Reading a minibinder interface, swap by swap

The target is a DUF6438 domain-containing protein from Alteromonadales.

Target sequence: MVADSPTKAQVISFSRGTCYGTCPVYDFYIFPDDNFVFIGHAHVIKMGAYRGTLEKGTYKSLINLVDNNNFLKLSRIGYFGKSHSKEATFKCGSYKTDHSTVSIGIQLQEAELEVTHNLGCSDFPEEQVIVNMFAKFEQVVVLNGKGLI

Starting minibinder sequence: MKKKKKDDKGVEEIDFEELFEILYERLKKQGDPEQALKLLEEFLQRMMNRGGYPDEVEYFLKDFFQ

Folding the sequences together gives this model.
């Protein structure tokens, strides 16, 4: 029973936010037919908005990647970084300021699942799974010879 | 209008109107129109927070959702 499963995704996103320094800043969106939109904001090869198509089956492979890494479970925590609120928050084992956030988002028909990692947040149980999953995701979507970043 | 060139890898530059249309039509095709508008608003707000298209996004959000 997987009503909120990544296999029901309608849109997958991958994003990198700002840092102190020259890190790439961009948003990437891919759809079930492997068409994508890329928006380059800073320190990327393609500045501005672009569209294109990845290889057939890419979207499905990204769904499999996040499903195989327990994305639904990770998304229940959602934010792996230092909270700006006094409420109950995720606790990093170590934290450094001025690092990018990296996010995978999955839009379902009636829900939005998101895992965001503040790269300054380290030394927590889920760290290696998230880092590895995000690295593989990025290689597929923007480090793929399309000249995006 | 200037013709946007597709590069040798099939990547084509688009403007904000095209970006909005692509996102909206894709979200609308996958769900009902009202849910698609909510998701589109969230996407546009993320773009604005990252500094992309700030004037266009701000005007669109004010006209479209207010």
């Amino acid at each position: 029973m997987v009503a909120d499963s990544p296999t029901k995704a309608q849109v997958i996103s991958f994003s990198r936010g700002t840092c102190y320094g020259t890190c790439p800043v961009y948003d990437f969106y891919i759809f079930p037919d492997d068409n994508f939109v890329f928006i380059g904001h800073a320190h990327v090869i393609k500045m501005g908005a672009y569209r294109g198509t990845l290889e057939k089956g890419t979207y499905k492979s990204l769904i499999n990647l996040v499903d195989n890494n327990n994305f639904l479970k990770l998304s229940r925590i959602g934010y792996f970084g230092k909270s700006h609120s006094k409420e109950a928050t995720f606790k990093c084992g170590s934290y450094k300021t001025d690092h990018s956030t990296v996010s995978i988002g999955i839009q379902l028909q009636e829900a939005e699942l998101e895992v965001t990692h503040n790269l300054g947040c380290s030394d927590f149980p889920e760290e290696q799974v998230i880092v590895n999953m995000f690295a593989k995701f990025e290689q597929v979507v923007v480090l793929n010879g399309k000249g995006l970043i | 209008m200037k013709k946007k060139k597709k590069d040798d890898k099939g990547v084509e530059e688009i403007d904000f109107e095209e970006l909005f249309e692509i996102l909206y039509e894709r979200l609308k095709k996958q769900g009902d129109p009202e849910q698609a508008l909510k998701l589109l608003e969230e996407f546009l707000q993320r773009m604005m927070n990252r500094g992309g298209y700030p004037d266009e996004v701000e005007y669109f959000l004010k006209d479209f959702f207010q």

Every structure here, and every gain, loss or tie, is a computed estimate rather than a measurement.

1. The first mutant is R26I+Q30E, and the starting design is the baseline. In binder helix 1, Arg26 packs against target Phe31 and forms a salt bridge with target Asp33, while Gln30 rests on target Gln10. The modelled interface holds level, so the baseline stays. Ile26 still meets the phenylalanine, Glu30 touches target Gln10 and Pro32, and binder Arg50 gains a hydrogen bond to the backbone of target Arg16. The lost salt bridge appears dispensable.

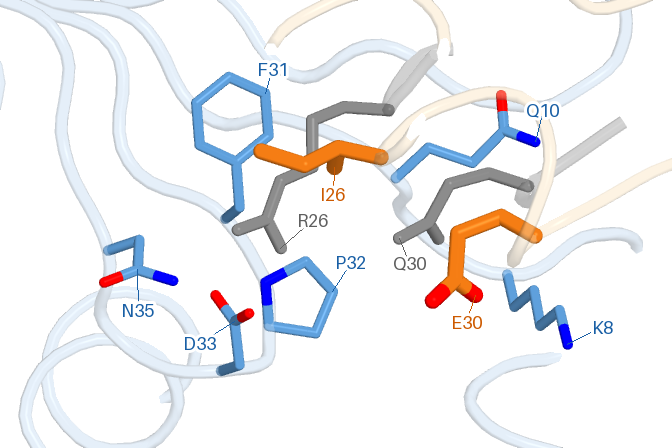
R26I and Q30E near target Gln10, Phe31, Pro32 and Asp33, with old side chains gray, new ones orange and target residues blue. Throughout, dashed lines are the polar contacts of just the one model drawn; the text follows the consensus of the predictions, so the two can differ.

2. L19N+L27I also alters helix 1, where binder Leu19 lies against target Val37 and Ile39, and binder Leu27 grazes target Val11. The pair is predicted to weaken binding greatly and is dropped. No reliable pose emerges, so the new contacts cannot be read. A polar amide facing a hydrophobic patch is a plausible cause, though Ile27 may contribute.

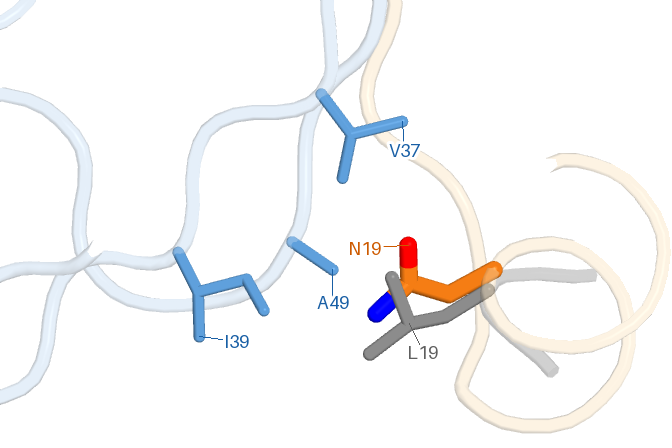
L19N beside target Val37, Ile39 and Ala49.

3. R26Q+F43Q replaces binder Arg26, the partner of target Phe31 and Asp33, and Phe43 of helix 2, which contacts target Tyr29 and Gln107. Predicted binding barely moves, and the baseline stands. Gln26 keeps the packing and hydrogen-bonds to the aspartate, while Gln43 only brushes the target. New contacts, including a salt bridge from binder Lys29 to target Asp33, may offset the missing ring.

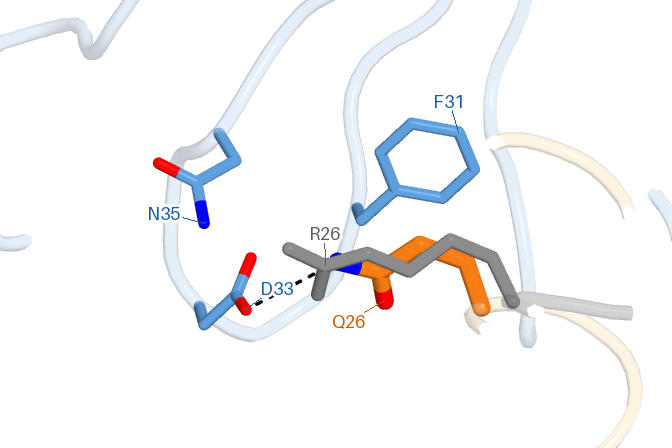
R26Q with target Phe31, Asp33 and Asn35.

4. E12L+I14V falls in the binder's N-terminal loop. Glu12 meets target Arg51 through a backbone hydrogen bond, packing and a salt bridge. Ile14 pairs its backbone with target Ala49 and packs against target Ala49, Tyr50 and Arg51. The modelled interface deteriorates, and the mutant is set aside. Both backbone bonds survive, and binder Glu18 takes over the salt bridge. Valine may fill the site less fully, or leucine may suit the arginine poorly.

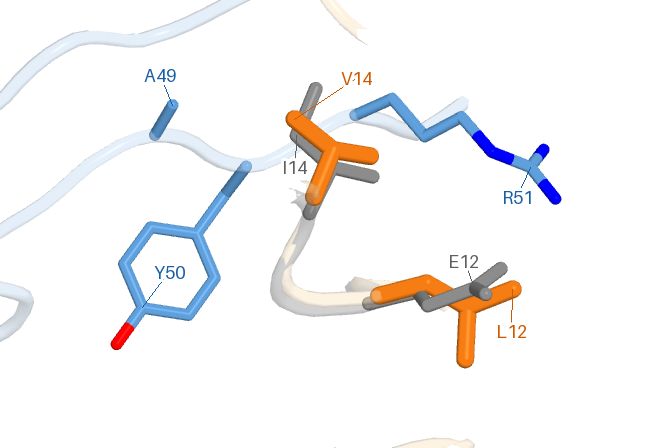
E12L and I14V along target Ala49, Tyr50 and Arg51.

5. In D7E+E42S, the swaps replace loop residue Asp7, salt-bridged to target Lys46, and helix 2 residue Glu42, which sits near the like charge of target Glu112. The predicted effect is neutral, leaving the baseline in place. Glu7 makes no lasting contact, but binder Asp8 picks up the lysine. Ser42 hydrogen-bonds to target Glu112, while binder Lys9 loses its bond to target Lys146. These small trades seem to cancel.

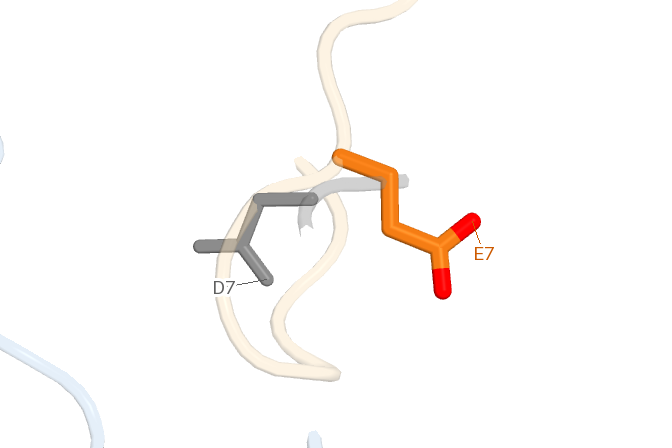
D7E, with the old binder laid onto the new pose and no target residue near enough to draw.

6. R26N+G31D changes binder Arg26, still against target Phe31 and Asp33, and binder Gly31, a loop residue between the helices with no stable target contact. The modelled interface is essentially unchanged, and neither swap is kept. Asn26 retains the packing without the salt bridge, and binder Asp31 finds no partner. Position 26 apparently needs no positive charge.

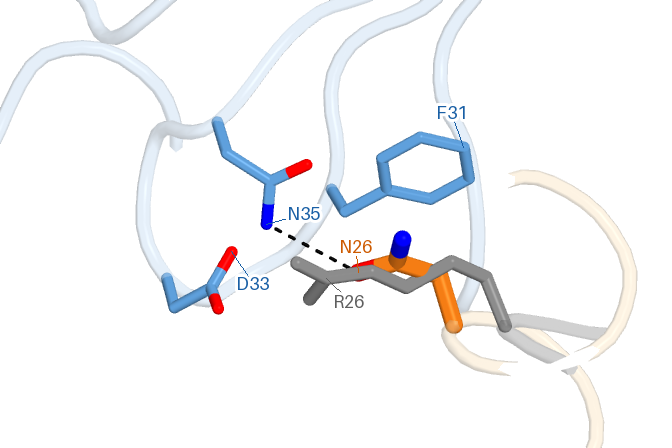
R26N facing target Phe31, Asp33 and Asn35.

7. I14A+Q35L swaps binder Ile14, seated on target Ala49, Tyr50 and Arg51, and Gln35 of helix 2, which skims target Gln109. Binding is predicted to weaken sharply, and the baseline remains. Leu35 now packs against the glutamine, but Ala14 keeps only its backbone bond, and binder Leu19 leaves target Ile39. The likely lesson is that backbone pairing needs side-chain packing to support it.

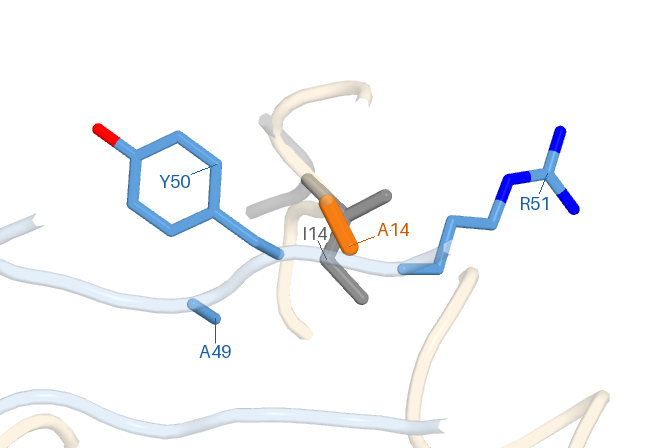
I14A next to target Ala49, Tyr50 and Arg51.

8. E12Q+E13R removes two acids from the binder loop: Glu12, paired with target Arg51, and Glu13, which leans on target Tyr50. The model shows no real change, so the baseline carries on. Gln12 keeps the backbone bond and replaces the salt bridge with a hydrogen bond, and Arg13 still lies on the tyrosine. Both positions seem to depend little on charge.

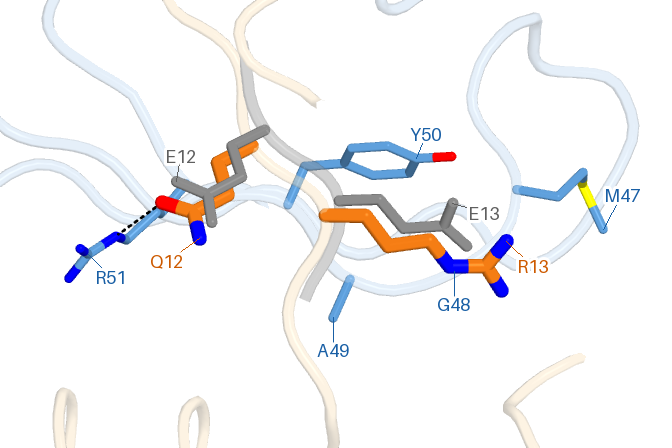
E12Q and E13R alongside target Met47 to Arg51.

9. I14W+R26T revisits binder Ile14, on target Ala49 to Arg51, and binder Arg26, on target Phe31 and Asp33. The modelled interface deteriorates severely, and the mutant is discarded. The complex has no dependable pose. Because position 26 has accepted three other side chains, suspicion falls on tryptophan, which may be too bulky for the site at 14.

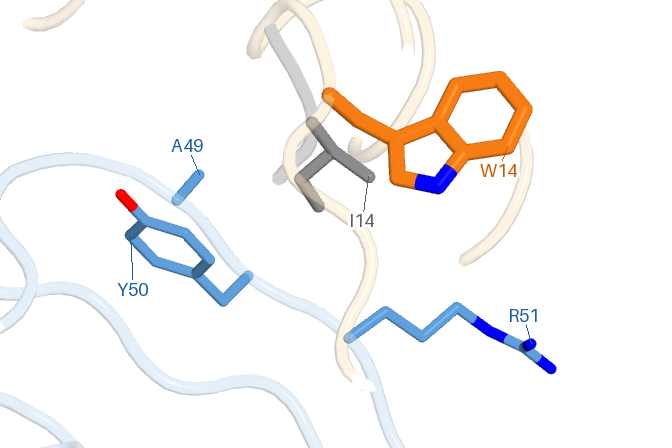
I14W with target Ala49, Tyr50 and Arg51.

10. Q30E+R50K changes binder Gln30, on target Gln10, and Arg50 of helix 2, which touches target Ser15 and forms a salt bridge with target Asp27. Predicted binding stays about the same, as does the baseline. Glu30 has no persistent contact here. Lys50 preserves the salt bridge and packs against target His41, suggesting that either basic residue can serve.

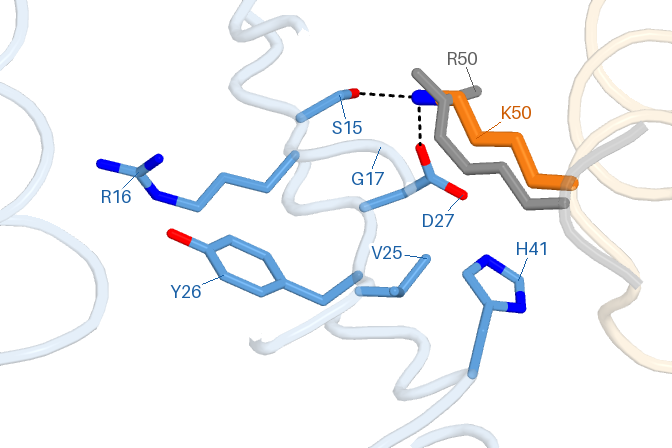
R50K among target Ser15, Arg16, Asp27 and His41.

11. V11W+I22W introduces two tryptophans. Binder Val11, in the loop, contacts target Lys46, Tyr50 and Lys146, and binder Ile22, in helix 1, lightly touches target Phe31, Val37 and Arg51. The swaps are predicted to weaken binding and are not retained. Trp11 shifts toward target Phe36 and Leu148, and Trp22 packs against those three neighbours and target Asn35. However, binder Lys9 loses its bond to target Lys146, and binder Leu19 leaves target Ile39. The added bulk probably disturbs the existing fit.

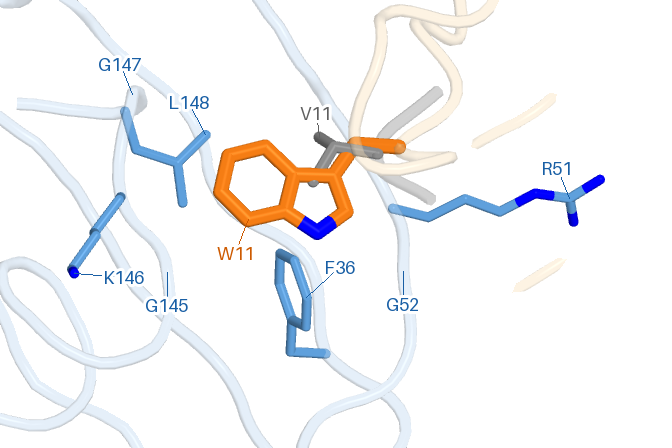
V11W near target Phe36, Gly145, Lys146 and Leu148.

12. E12R+E13R reverses the charges of binder Glu12 and Glu13, which contact target Arg51 and Tyr50 respectively. The modelled interface neither gains nor loses, and the baseline holds. Arg12 keeps its backbone bond and packing despite facing a like charge, Arg13 stays on the tyrosine, and binder Glu18 bridges to target Arg51. The backbone bond at 12 seems to count for more than the charge.

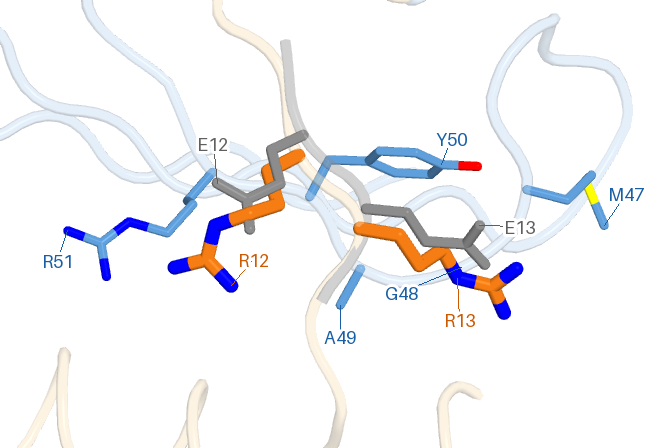
E12R and E13R beside target Met47 to Arg51.

13. E12Q+L27Y replaces binder Glu12, the partner of target Arg51, and binder Leu27, which hardly reaches target Val11. The modelled interface improves greatly, and this mutant becomes the baseline. Tyr27 packs against the valine, and Gln12 hydrogen-bonds to the arginine, as binder Glu18 supplies the salt bridge. Binder Gln30 and Arg46 gain hydrogen bonds to target Gln107 and Tyr29 respectively. Since E12Q appeared in the neutral mutant 8, the longer reach of tyrosine is the likelier cause, though it is never tried alone.

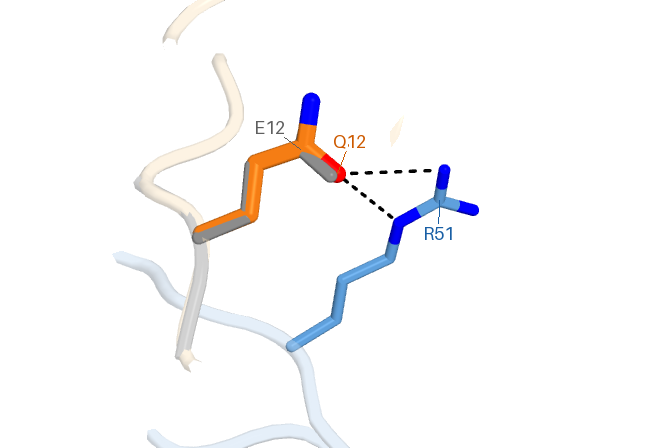
E12Q with target Arg51.

14. In the new baseline, binder Gln30 touches target Gln10 and hydrogen-bonds to the backbone at target Gln107 and Gln109, and loop residue Tyr53 bonds to the backbone of target Ala49. Q30M+Y53K replaces both. Binding is predicted to weaken, so the mutant is dropped. Met30 still packs, but its side chain cannot donate hydrogen bonds, and Lys53 makes no regular contact. Binder Met47 also leaves target His41. Any of these losses could be responsible.

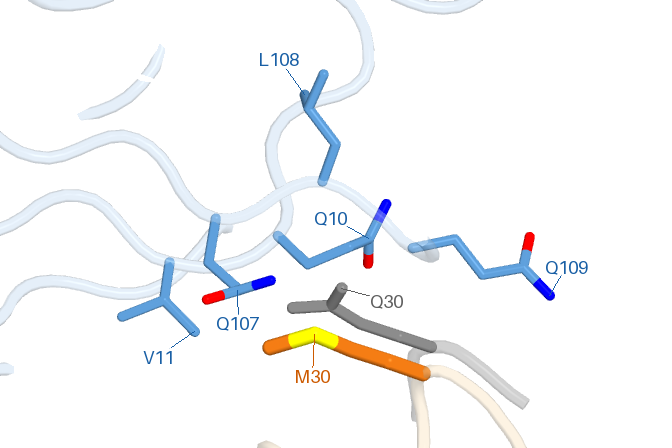
Q30M among target Gln10, Val11 and Gln107 to Gln109.

15. R26E+G31F swaps binder Arg26, on target Phe31 and Asp33, and binder Gly31, which has no settled contact. The pair is predicted to strengthen binding and is carried into the baseline. The binder's new Phe31 nestles against target Gln10, Val11, Gln107, Leu108 and Gln109. Glu26 keeps its packing but brings a like charge near target Asp33. The ring probably covers previously unused surface, outweighing that repulsion and the loss of the bonds gained by binder Gln30 and Arg46.

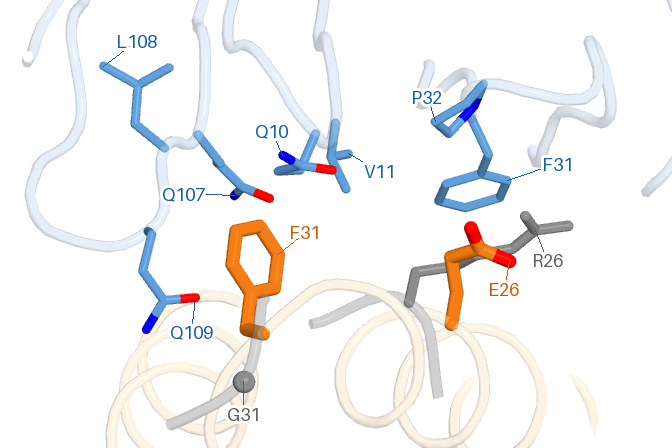
R26E and G31F with target Val11, Phe31, Pro32 and Gln107 to Gln109.

16. F31Y+K38E adds a hydroxyl to binder Phe31, lodged by target Val11 and Leu108, and reverses the charge of Lys38 in helix 2, which just reaches target Glu112. The modelled interface deteriorates steeply, and the baseline is kept. Tyr31 leaves the site and only grazes target Ala9, Glu38 has no stable contact, and binder Leu39 loses target Gln107. The site may not accommodate a hydroxyl, and another acid near target Glu112 could add repulsion.

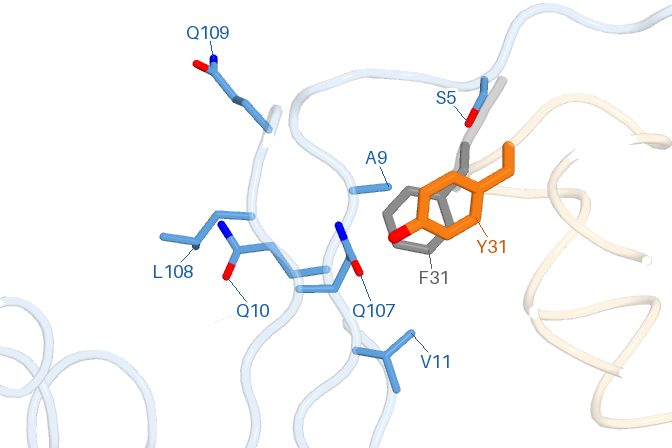
F31Y near target Ala9, Gln10, Val11 and Leu108.

17. L23M+Q30Y alters helix 1, where binder Leu23 contacts target Phe31, and binder Gln30 now rests on target Gln10 and Pro32. The modelled interface improves, and both swaps join the baseline. Met23 spans target Tyr29, Phe31 and Val37, while Tyr30 packs against target Ala9 and Pro32 and hydrogen-bonds to target Asp33. Binder Phe43 and Met47 also reach target Ile39. A flexible hydrophobic chain and a ring with a hydrogen-bond donor both look well matched, and their contributions cannot be separated.

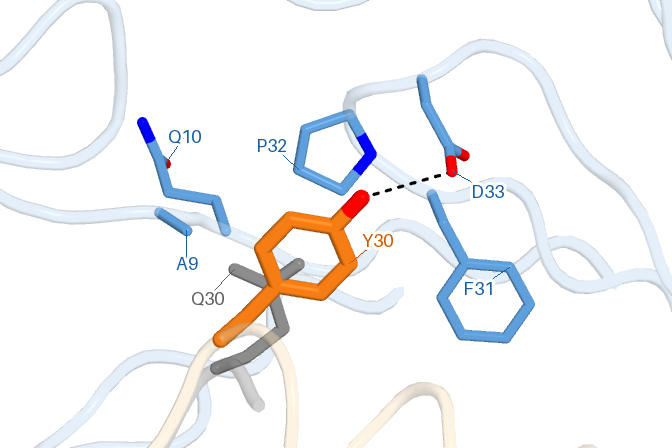
Q30Y beside target Ala9, Pro32 and Asp33.

18. K29L+F43Y replaces binder Lys29, salt-bridged to target Asp33, and binder Phe43, which lies on target Tyr29 and Ile39. Binding is predicted to weaken substantially, and neither swap is adopted. Leu29 scarcely meets the aspartate, and Tyr43 loses the isoleucine. Binder Leu19 leaves target Ile39 and Ala49, and binder Tyr27 loses a hydrogen bond to target Gln107. Glutamine was tolerated at 43 in an earlier baseline, so polarity alone is an unlikely explanation. The larger ring or the missing salt bridge may be responsible.

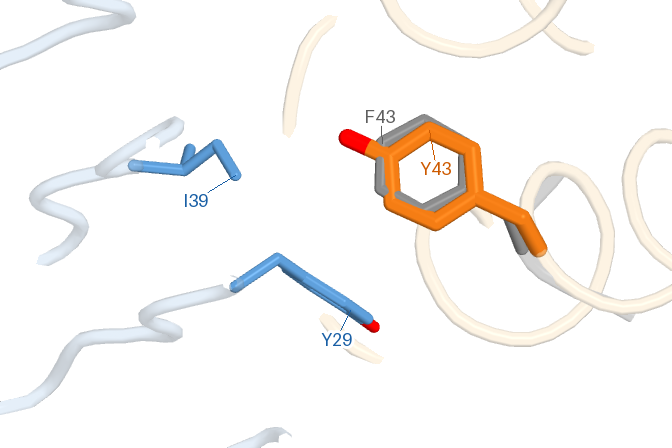
F43Y with target Tyr29 and Ile39.

The best design overall is mutant 17, carrying E12Q+L23M+R26E+L27Y+Q30Y+G31F. It has a confidently modelled interface and is predicted to bind far more strongly than the start.

Final sequence: MKKKKKDDKGVQEIDFEELFEIMYEEYKKYFDPEQALKLLEEFLQRMMNRGGYPDEVEYFLKDFFQ

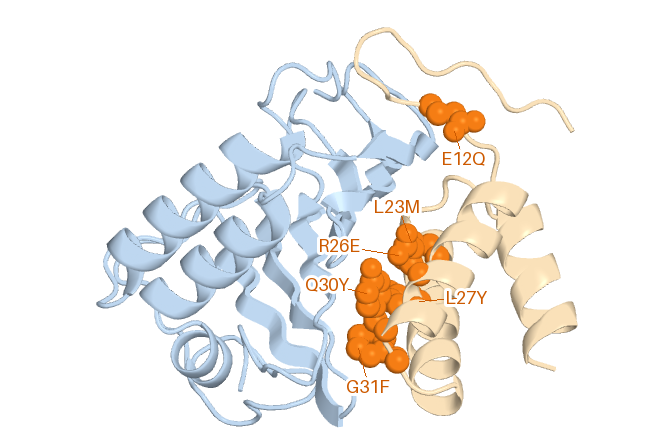
The final complex, with the target pale blue, the binder pale orange and side chains that differ from the start as orange spheres.

What does this target want? With the caution that every swap was tried in a pair, the predictions favor a binder loop whose positions 12 and 14 pair backbones with target Arg51 and Ala49, with isoleucine at 14. They favor hydrophobic cover of the target's strand face, with binder Leu19 and Phe43 on target Ile39 and binder Met23 on target Tyr29, Phe31 and Val37. They also favor an aromatic group of binder residues: Tyr27 and Phe31 by target Val11, and Tyr30 by target Pro32 and Asp33.

Among polar contacts, the models support keeping a basic residue at binder position 50 for target Asp27 and, less certainly, binder Lys29 for target Asp33 and binder Tyr53 for the backbone of target Ala49. Charge at binder positions 12, 13 and 26 appears flexible. The predictions argue against shrinking or greatly enlarging binder Ile14, making position 19 polar, placing tryptophans at 11 and 22 together, and adding a hydroxyl to the ring at binder position 31 or 43.